The target is the UPF0235 protein Nit79A3_2621 from Pseudomonadota.

Target sequence: MSWYRYDDANNLVLTLHIQTGAKNTEAAGLHGDALRIKLAAAPVEGKANAALLKFLAKHFDVPLSQVILRQGDKSRHKVIIIQQSGCGPDVLYSELQS

Starting antibody Fv, with its heavy (H:) and light (L:) chains each numbered sequentially: VH: QVQLQESGPGLVKPSETLSLTCTVSGFYIDGNLWHWVRQAPGKGLEWLGVIRMGGGSSYNTPFTSRLTISVDTSKNQFSLKLSSVTAADTAVYYCARSYKGAFDHWGQGTLVTVSS VL: EIVLTQSPDFQSVTPKEKVTITCRASQSVSNHLHWYQQKPDQSPKLLIKHASTLESGIPSRFSGSGSGTDFTLTINSLEAEDAATYYCQQHSNNIWTFGQGTKLEIK

Here is the predicted structure of the unmutated complex.
Amino acid sequence: MSWYRYDDANNLVLTLHIQTGAKNTEAAGLHGDALRIKLAAAPVEGKANAALLKFLAKHFDVPLSQVILRQGDKSRHKVIIIQQSGCGPDVLYSELQS
Amino acid sequence: QVQLQESGPGLVKPSETLSLTCTVSGFYIDGNLWHWVRQAPGKGLEWLGVIRMGGGSSYNTPFTSRLTISVDTSKNQFSLKLSSVTAADTAVYYCARSYKGAFDHWGQGTLVTVSS
Amino acid sequence: EIVLTQSPDFQSVTPKEKVTITCRASQSVSNHLHWYQQKPDQSPKLLIKHASTLESGIPSRFSGSGSGTDFTLTINSLEAEDAATYYCQQHSNNIWTFGQGTKLEIK
Repeated sequence: MSWYRYDDANNLVLTLHIQTGAKNTEAAGLHGDALRIKLAAAPVEGKANAALLKFLAKHFDVPLSQVILRQGDKSRHKVIIIQQSGCGPDVLYSELQS
Repeated sequence: QVQLQESGPGLVKPSETLSLTCTVSGFYIDGNLWHWVRQAPGKGLEWLGVIRMGGGSSYNTPFTSRLTISVDTSKNQFSLKLSSVTAADTAVYYCARSYKGAFDHWGQGTLVTVSS
Repeated sequence: EIVLTQSPDFQSVTPKEKVTITCRASQSVSNHLHWYQQKPDQSPKLLIKHASTLESGIPSRFSGSGSGTDFTLTINSLEAEDAATYYCQQHSNNIWTFGQGTKLEIK
């Protein structure tokens, strides 16, 4: 199972594994069927979620309101929806490829 | 080095289906957005559509009833089928990759002529 | 639907001149506007991305500016090899659109 898919409305659905307390926020390879994200945020639920959503909104070039935490509010395993972006999941790879 | 190569018949009869394949090398097809763009002789560039891995295609409005874009991950290829062609579909067809909305890699293009 | 209108359609230019090409969008496209060069019998080549970012390997005489609806491509000292057709392109809401093109010829 891939760490990303598109739903019936062509929104991008991401499956992520979150590690808090990192120096810099970055994608860090796979963790099972999820993409691992190291977050530069304290291991506090609200702060970690806010940092994650902001990071994704920036990389997918969408307003924060178009980044939806669908599942995993209190879990390291999160399901995120990116709505109406012209960017693909490869924008998370560019920090690793270049 | 990323390379895109279009392949398929250069001559198609009216009312038939135009079928092309783009082979991607030097880059994994997963995670990227893959497009078809065409250019009629002496005319400008026309975007046809995009395919997303694990998702649906989006097509330019005039082509929604005739165009299918598909992907074969095992062969690192994506394809175009355009049904019910006419002479107006004669063009050079390009495959292309987009990154953050810009087309940064293009195939060489292949001329497809629609003629009896 | 967003329409991109370029000006001029055609321009005859002299080497070393400064050349300006414009692209106007019918609706705001923010900075999601990109410029391409296409020489005869060649594939398009990306020059400028996101209105003003020069693509790697492109000469610094090319520059881009603008945001929203009005965009400009500038060639600051034209060289003979710059004779080509130039296209602007936008992306928004999963739709990609090209301008009609601007052809530059050398006098």

All structures and binding outcomes described here are computed, and none has been measured.

The first mutant carries H:G54D in CDR-H2, and predicted binding is weaker than for the starting design. H:Gly54 only grazes target Arg5 and Tyr6, and with aspartate there the complex cannot be modelled reliably. The loop may need glycine's small size or backbone freedom. The starting design remains the current lead.

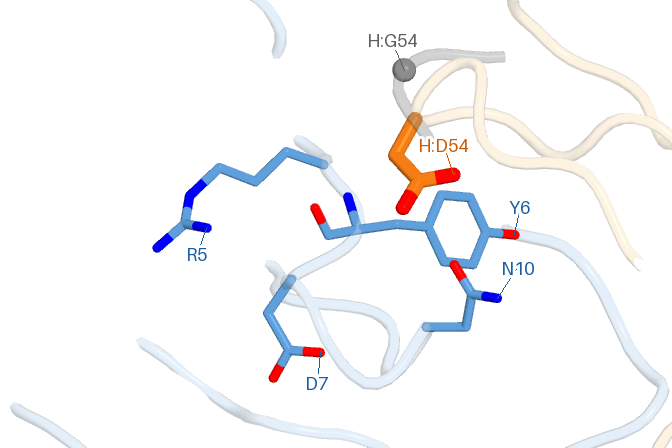
H:G54D laid onto the starting pose near target Arg5, Tyr6, Asp7 and Asn10, with the old side chain gray, the new one orange and the target's residues blue. Each close-up shows one of several predicted models, with close polar atoms joined by dashes; some don't hold up in repeat predictions, and the text doesn't count them.

With H:S57T, also in CDR-H2, computed binding goes down. H:Ser57 lies at the fringe of target Asn10. Threonine keeps the hydroxyl and adds just a methyl group, yet the mutant has no dependable binding geometry. The contacts do not explain why, and serine stays.

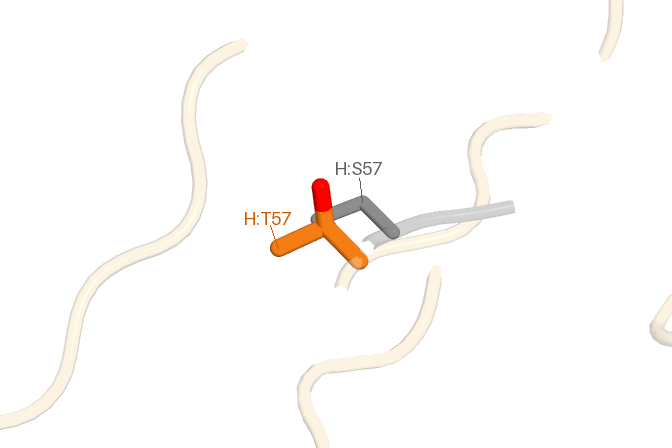
The H:S57T edit, with no target residue near enough to be drawn.

The CDR-H2 edit H:M53H leaves predicted binding essentially unchanged. Methionine brushes target Tyr4 and Tyr6, whereas histidine forms a hydrogen bond to Tyr4. However, H:Asp30 loses its own bond to that tyrosine, so gain and loss plausibly cancel. The edit is not carried forward.

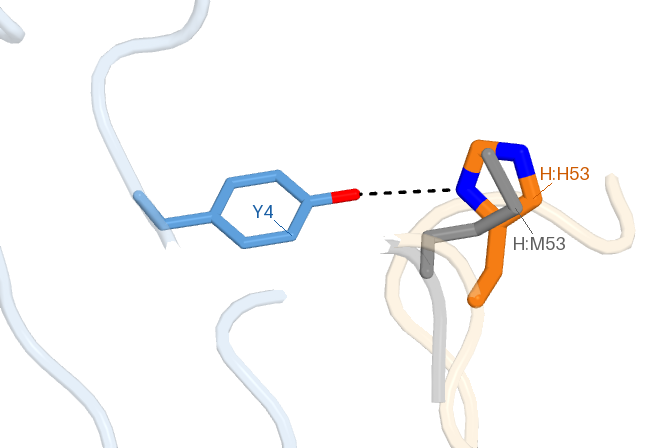
H:M53H beside target Tyr4.

In CDR-L3, L:N94V is predicted to destabilize the complex. L:Asn94 makes only marginal contact with target Ser85, and the valine mutant's placement is uncertain. A branched, nonpolar side chain may be a poor replacement for an amide beside this polar loop. The current lead stands.

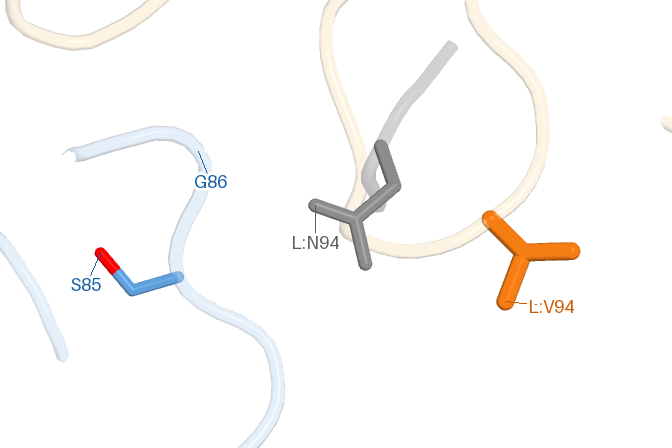
L:N94V near target Ser85 and Gly86.

Predicted binding is reduced by L:H32N in CDR-L1. The histidine both rests against target Asp61 and hydrogen-bonds to it, while the mutant yields no trustworthy pose. Asparagine can also donate a hydrogen bond, but it probably lacks the reach and packing surface of the ring. Histidine is retained.

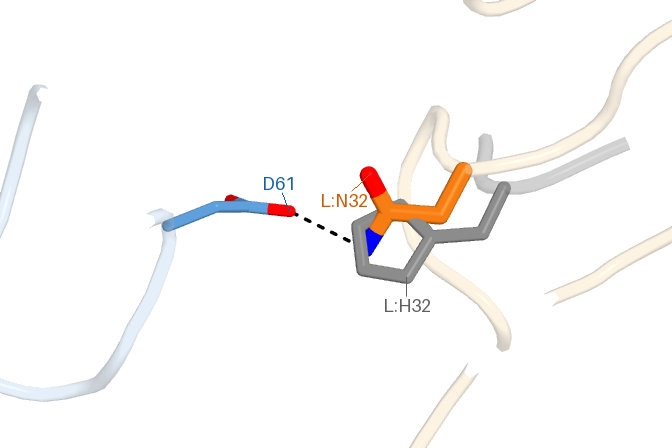
L:H32N beside target Asp61.

The next mutant pairs H:M53D with L:H32S, and computed binding goes down. It removes both the methionine near target Tyr4 and Tyr6 and the histidine that holds target Asp61, and no clear binding mode emerges. Losing the histidine is a plausible cause, given the previous mutant, but this pair does not separate the effects. The starting design is still the current lead.

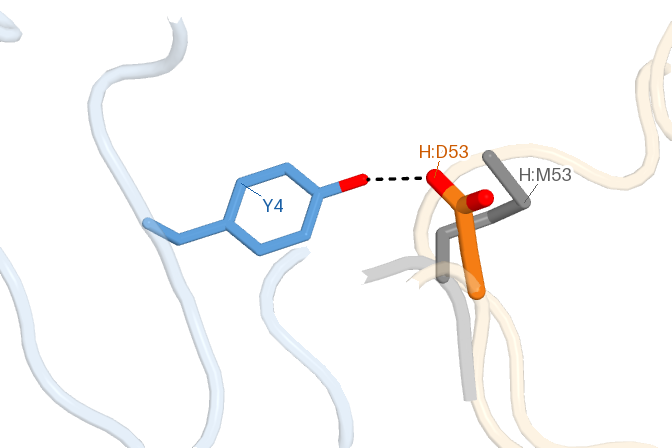
The H:M53D edit of the pair, beside target Tyr4.

With H:G101T in CDR-H3, the modelled interface improves. Glycine scarcely reaches target Gly86, whereas threonine sits against it. A glycine in the target leaves its backbone exposed, and a compact side chain probably fills the space above it. The gain comes despite the loss of hydrogen bonds from the H:Gly31 backbone to target Tyr4 and from H:Tyr99 to target Ser94. This mutant becomes the current lead.

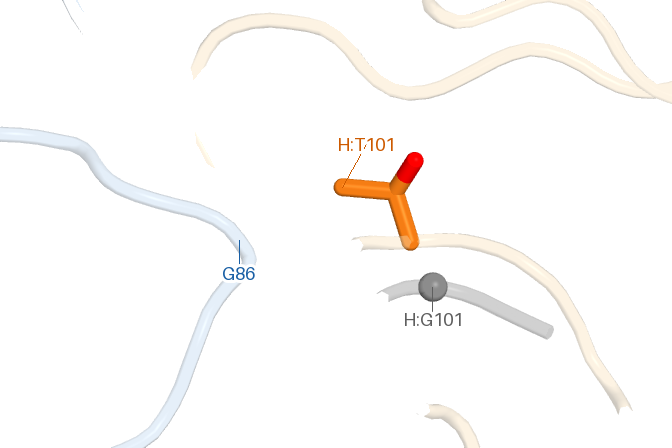
H:G101T next to target Gly86.

Adding H:G55Y in CDR-H2 makes predicted binding much weaker. H:Gly55 skims target Tyr6 and Asn10, and the tyrosine mutant cannot be placed with confidence. A bulky ring may crowd the target or distort a turn that depends on glycine. The edit is dropped.

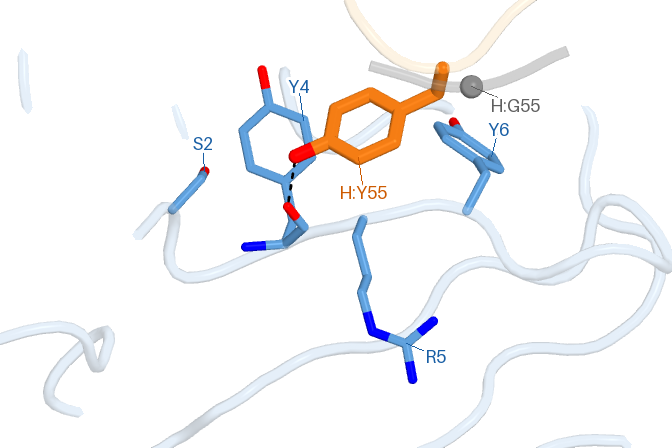
H:G55Y with target Ser2, Tyr4, Arg5 and Tyr6.

The modelled interface deteriorates with H:K100M in CDR-H3. Lysine lies against target Cys87 and Val91, but methionine keeps only Val91. A new contact between L:Asn94 and target Gln84 does not make up the difference. Lysine's long hydrocarbon stem can serve as a packing surface, and here it seems to fit better than the more hydrophobic replacement, so it stays.

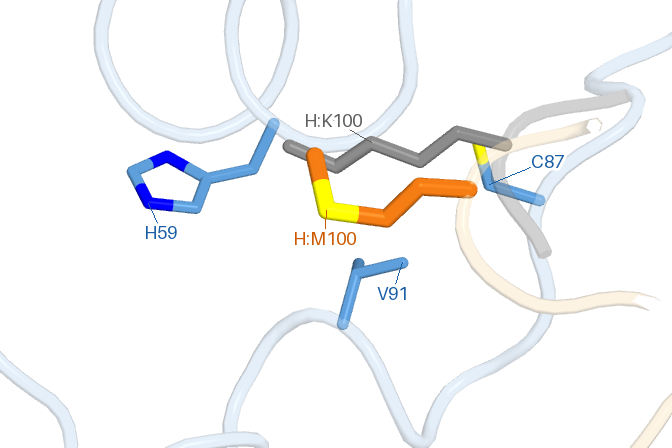
H:K100M with target His59, Cys87 and Val91.

Back in CDR-H2, H:G56I reduces predicted binding. The glycine backbone hydrogen-bonds to target Asn10, while isoleucine instead presses against Asn10 and target Tyr6. H:Ser58 gains a bond to Asn10, but H:Asp30 loses its bond to target Tyr4. The extra bulk may shift the loops at a cost greater than the packing repays. Glycine is kept.

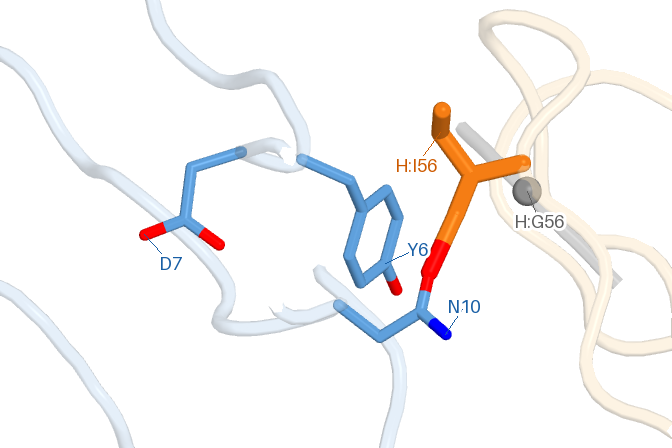
H:G56I with target Tyr6, Asp7 and Asn10.

The CDR-H3 edit H:Y99Q is predicted to destabilize the complex. Tyrosine covers Asp90 and Val91 on a target helix, whereas glutamine hardly reaches Asp90. Although H:Leu33 picks up contact with target Gly86, a flexible amide apparently cannot replace the broad aromatic face. The current lead keeps its tyrosine.

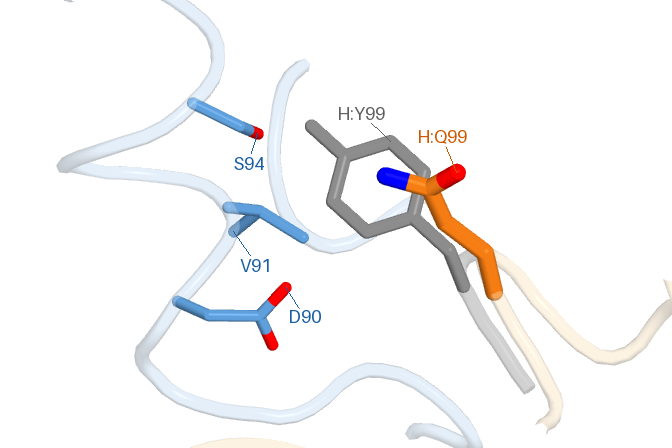
H:Y99Q with target Asp90, Val91 and Ser94.

Computed binding goes up with L:N94Q in CDR-L3. Asparagine is only loosely in touch with target Asn10, Gln84 and Ser85, while glutamine settles against Gln84. Elsewhere, H:Asp30 gains packing against target Tyr4. Unlike the earlier valine, glutamine preserves the amide and extends it by a methylene, which suggests that this position rewards polarity with reach. The edit joins H:G101T in the current lead.

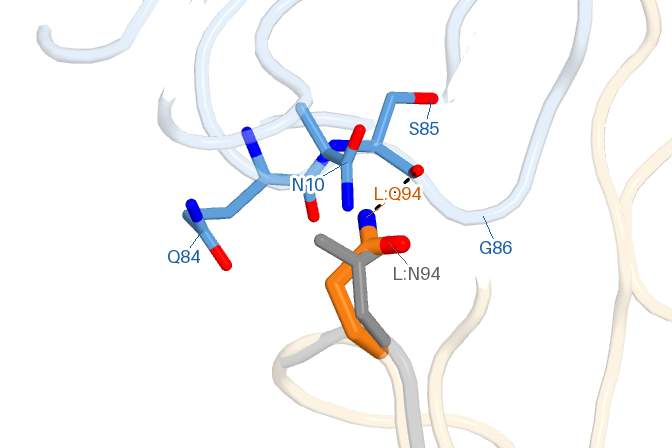
L:N94Q with target Asn10, Gln84, Ser85 and Gly86.

For H:G54N in CDR-H2, predicted binding is weaker. Where glycine merely brushes target Tyr6, asparagine makes a backbone-to-backbone hydrogen bond with it and leans on target Tyr4. In exchange, H:Asp30 no longer packs against Tyr4, nor H:Arg52 against target Asn10. Together with the aspartate result, this suggests that a side chain here disturbs its neighbours. The edit is set aside.

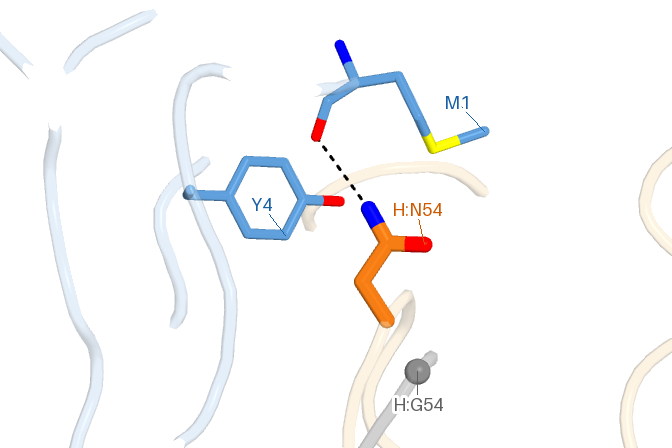
H:G54N near target Met1 and Tyr4.

When H:M53D is made alone on the current lead, computed binding goes down. Aspartate replaces methionine's faint contact with target Tyr6 by a hydrogen bond to target Tyr4, and H:Asp30 loses both its bond and its packing there. The H:Gly31 backbone gains bonds to target Tyr4 and Asp90, and H:Asn32 gains packing against Asp90, but these do not compensate. The binder's two aspartates may be competing for the same tyrosine. The current lead is unchanged.

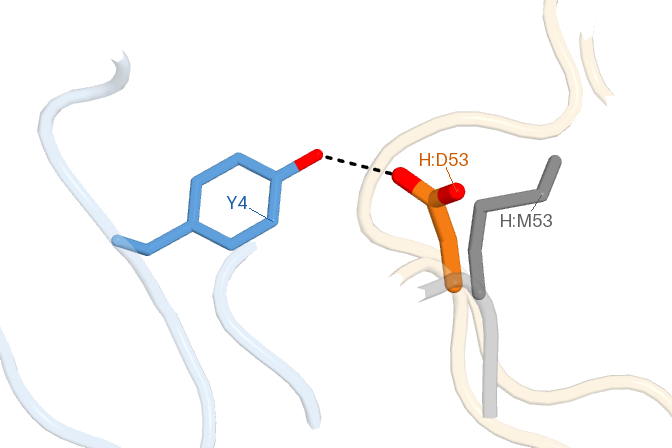
H:M53D beside target Tyr4.

With L:H91D in CDR-L3, the modelled interface deteriorates sharply. Histidine lies against target Gly86, and the aspartate mutant finds no convincing pose. The likely penalty is that of replacing a flat ring with a short carboxylate, which is costly to shield from water. Histidine stays.

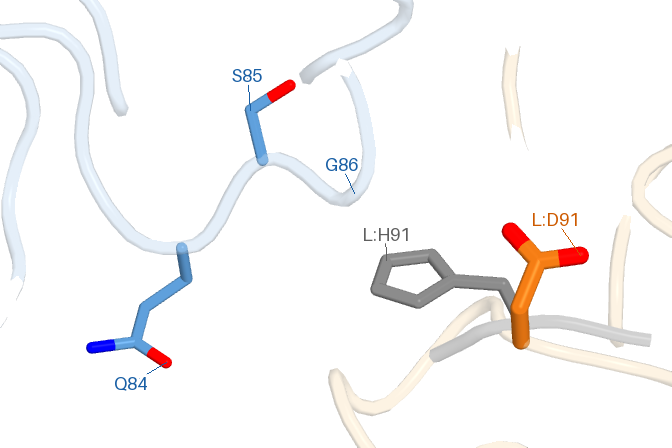
L:H91D with target Gln84, Ser85 and Gly86.

Combining H:N32K in CDR-H1 with H:M53D in CDR-H2 makes predicted binding much stronger. H:Asn32 hydrogen-bonds to target Asp90. The longer lysine runs along target Asp90 and Gln97 and bonds to the backbone of Leu96 and Ser98 at the target's C-terminus. H:Asp53 again bonds to target Tyr4 while H:Asp30 loses its hold on it.

Since H:M53D alone is unfavorable in the same background, adding the lysine accounts for the turnaround, probably because its amine can reach backbone carbonyls that asparagine cannot. Lysine is not tested alone, so whether the aspartate helps in its company remains open. Both edits enter the current lead.

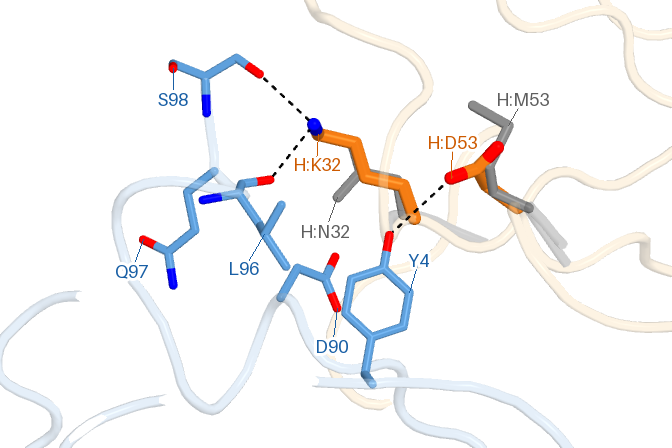
H:N32K and H:M53D with target Tyr4, Asp90, Leu96, Gln97 and Ser98.

A mutant bearing H:D53I and H:Y99N is predicted to destabilize the complex severely. Isoleucine cannot make aspartate's hydrogen bond to target Tyr4 and only grazes that residue and target Tyr6. H:Tyr99 lies against target Asp90, Val91 and Gln97 and hydrogen-bonds to Gln97, whereas asparagine keeps no consistent contact. A new salt bridge from H:Lys32 to target Asp90 does not rescue the pair. The earlier H:Y99Q result points to the missing ring as a contributor, but the share of each edit is unknown. Neither is kept.

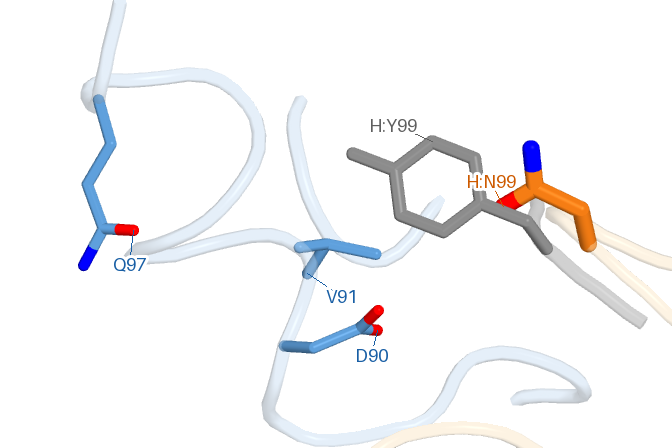
The H:Y99N edit of the pair, with target Asp90, Val91 and Gln97.

The best design overall carries H:N32K, H:M53D, H:G101T and L:N94Q, and its predicted binding is much stronger than that of the starting design, with a confidently modelled interface.

Final sequence: VH: QVQLQESGPGLVKPSETLSLTCTVSGFYIDGKLWHWVRQAPGKGLEWLGVIRDGGGSSYNTPFTSRLTISVDTSKNQFSLKLSSVTAADTAVYYCARSYKTAFDHWGQGTLVTVSS VL: EIVLTQSPDFQSVTPKEKVTITCRASQSVSNHLHWYQQKPDQSPKLLIKHASTLESGIPSRFSGSGSGTDFTLTINSLEAEDAATYYCQQHSNQIWTFGQGTKLEIK

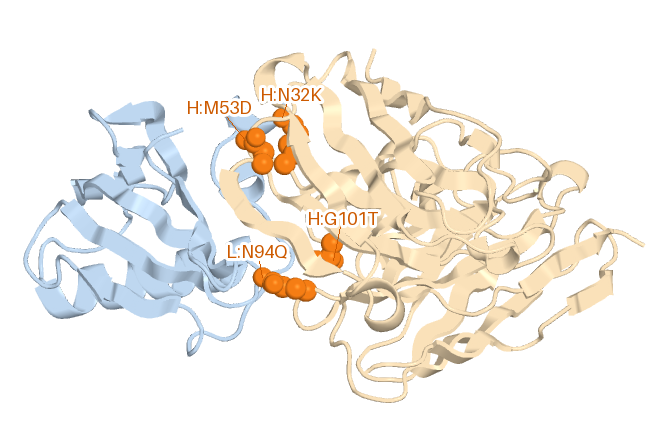
The whole final complex, with the target pale blue, the binder pale orange and the side chains that differ from the start shown as orange spheres.

The predictions favor a binder that grips the target's C-terminal region, from Asp90 to Ser98, with long or aromatic side chains. Lysine at H:32 reaches the terminal backbone, tyrosine at H:99 spreads over target Asp90, Val91 and Gln97, and lysine at H:100 lies against Val91. Around them, H:Arg97 forms a salt bridge with target Asp90, while H:Phe27 and H:Tyr28 meet target Ser98.

At the target loop from Gln84 to Gly86, the predictions favor close packing: threonine at H:101 and the rings of L:His91 and L:Trp96 against Gly86, and glutamine at L:94, which reaches Gln84 and bonds to the backbone of target Asn10. Histidine is the preferred residue among those tried at L:32, opposite target Asp61.

Along target Tyr4, Tyr6 and Asn10, the favored CDR-H2 keeps glycines at H:54 to H:56 and serine at H:57. Here H:Arg52 supplies packing, and the loop's backbone bonds to Asn10. Aspartate at H:53 bonds to Tyr4 in the final design, although it has no demonstrated benefit of its own.

The predictions argue against adding side chains to those glycines, replacing the rings at H:99, L:32 or L:91 with smaller polar residues, and putting methionine at H:100 or valine at L:94. They also favor judging an edit across the whole interface, since a new contact at one position often comes at the expense of a neighbour's.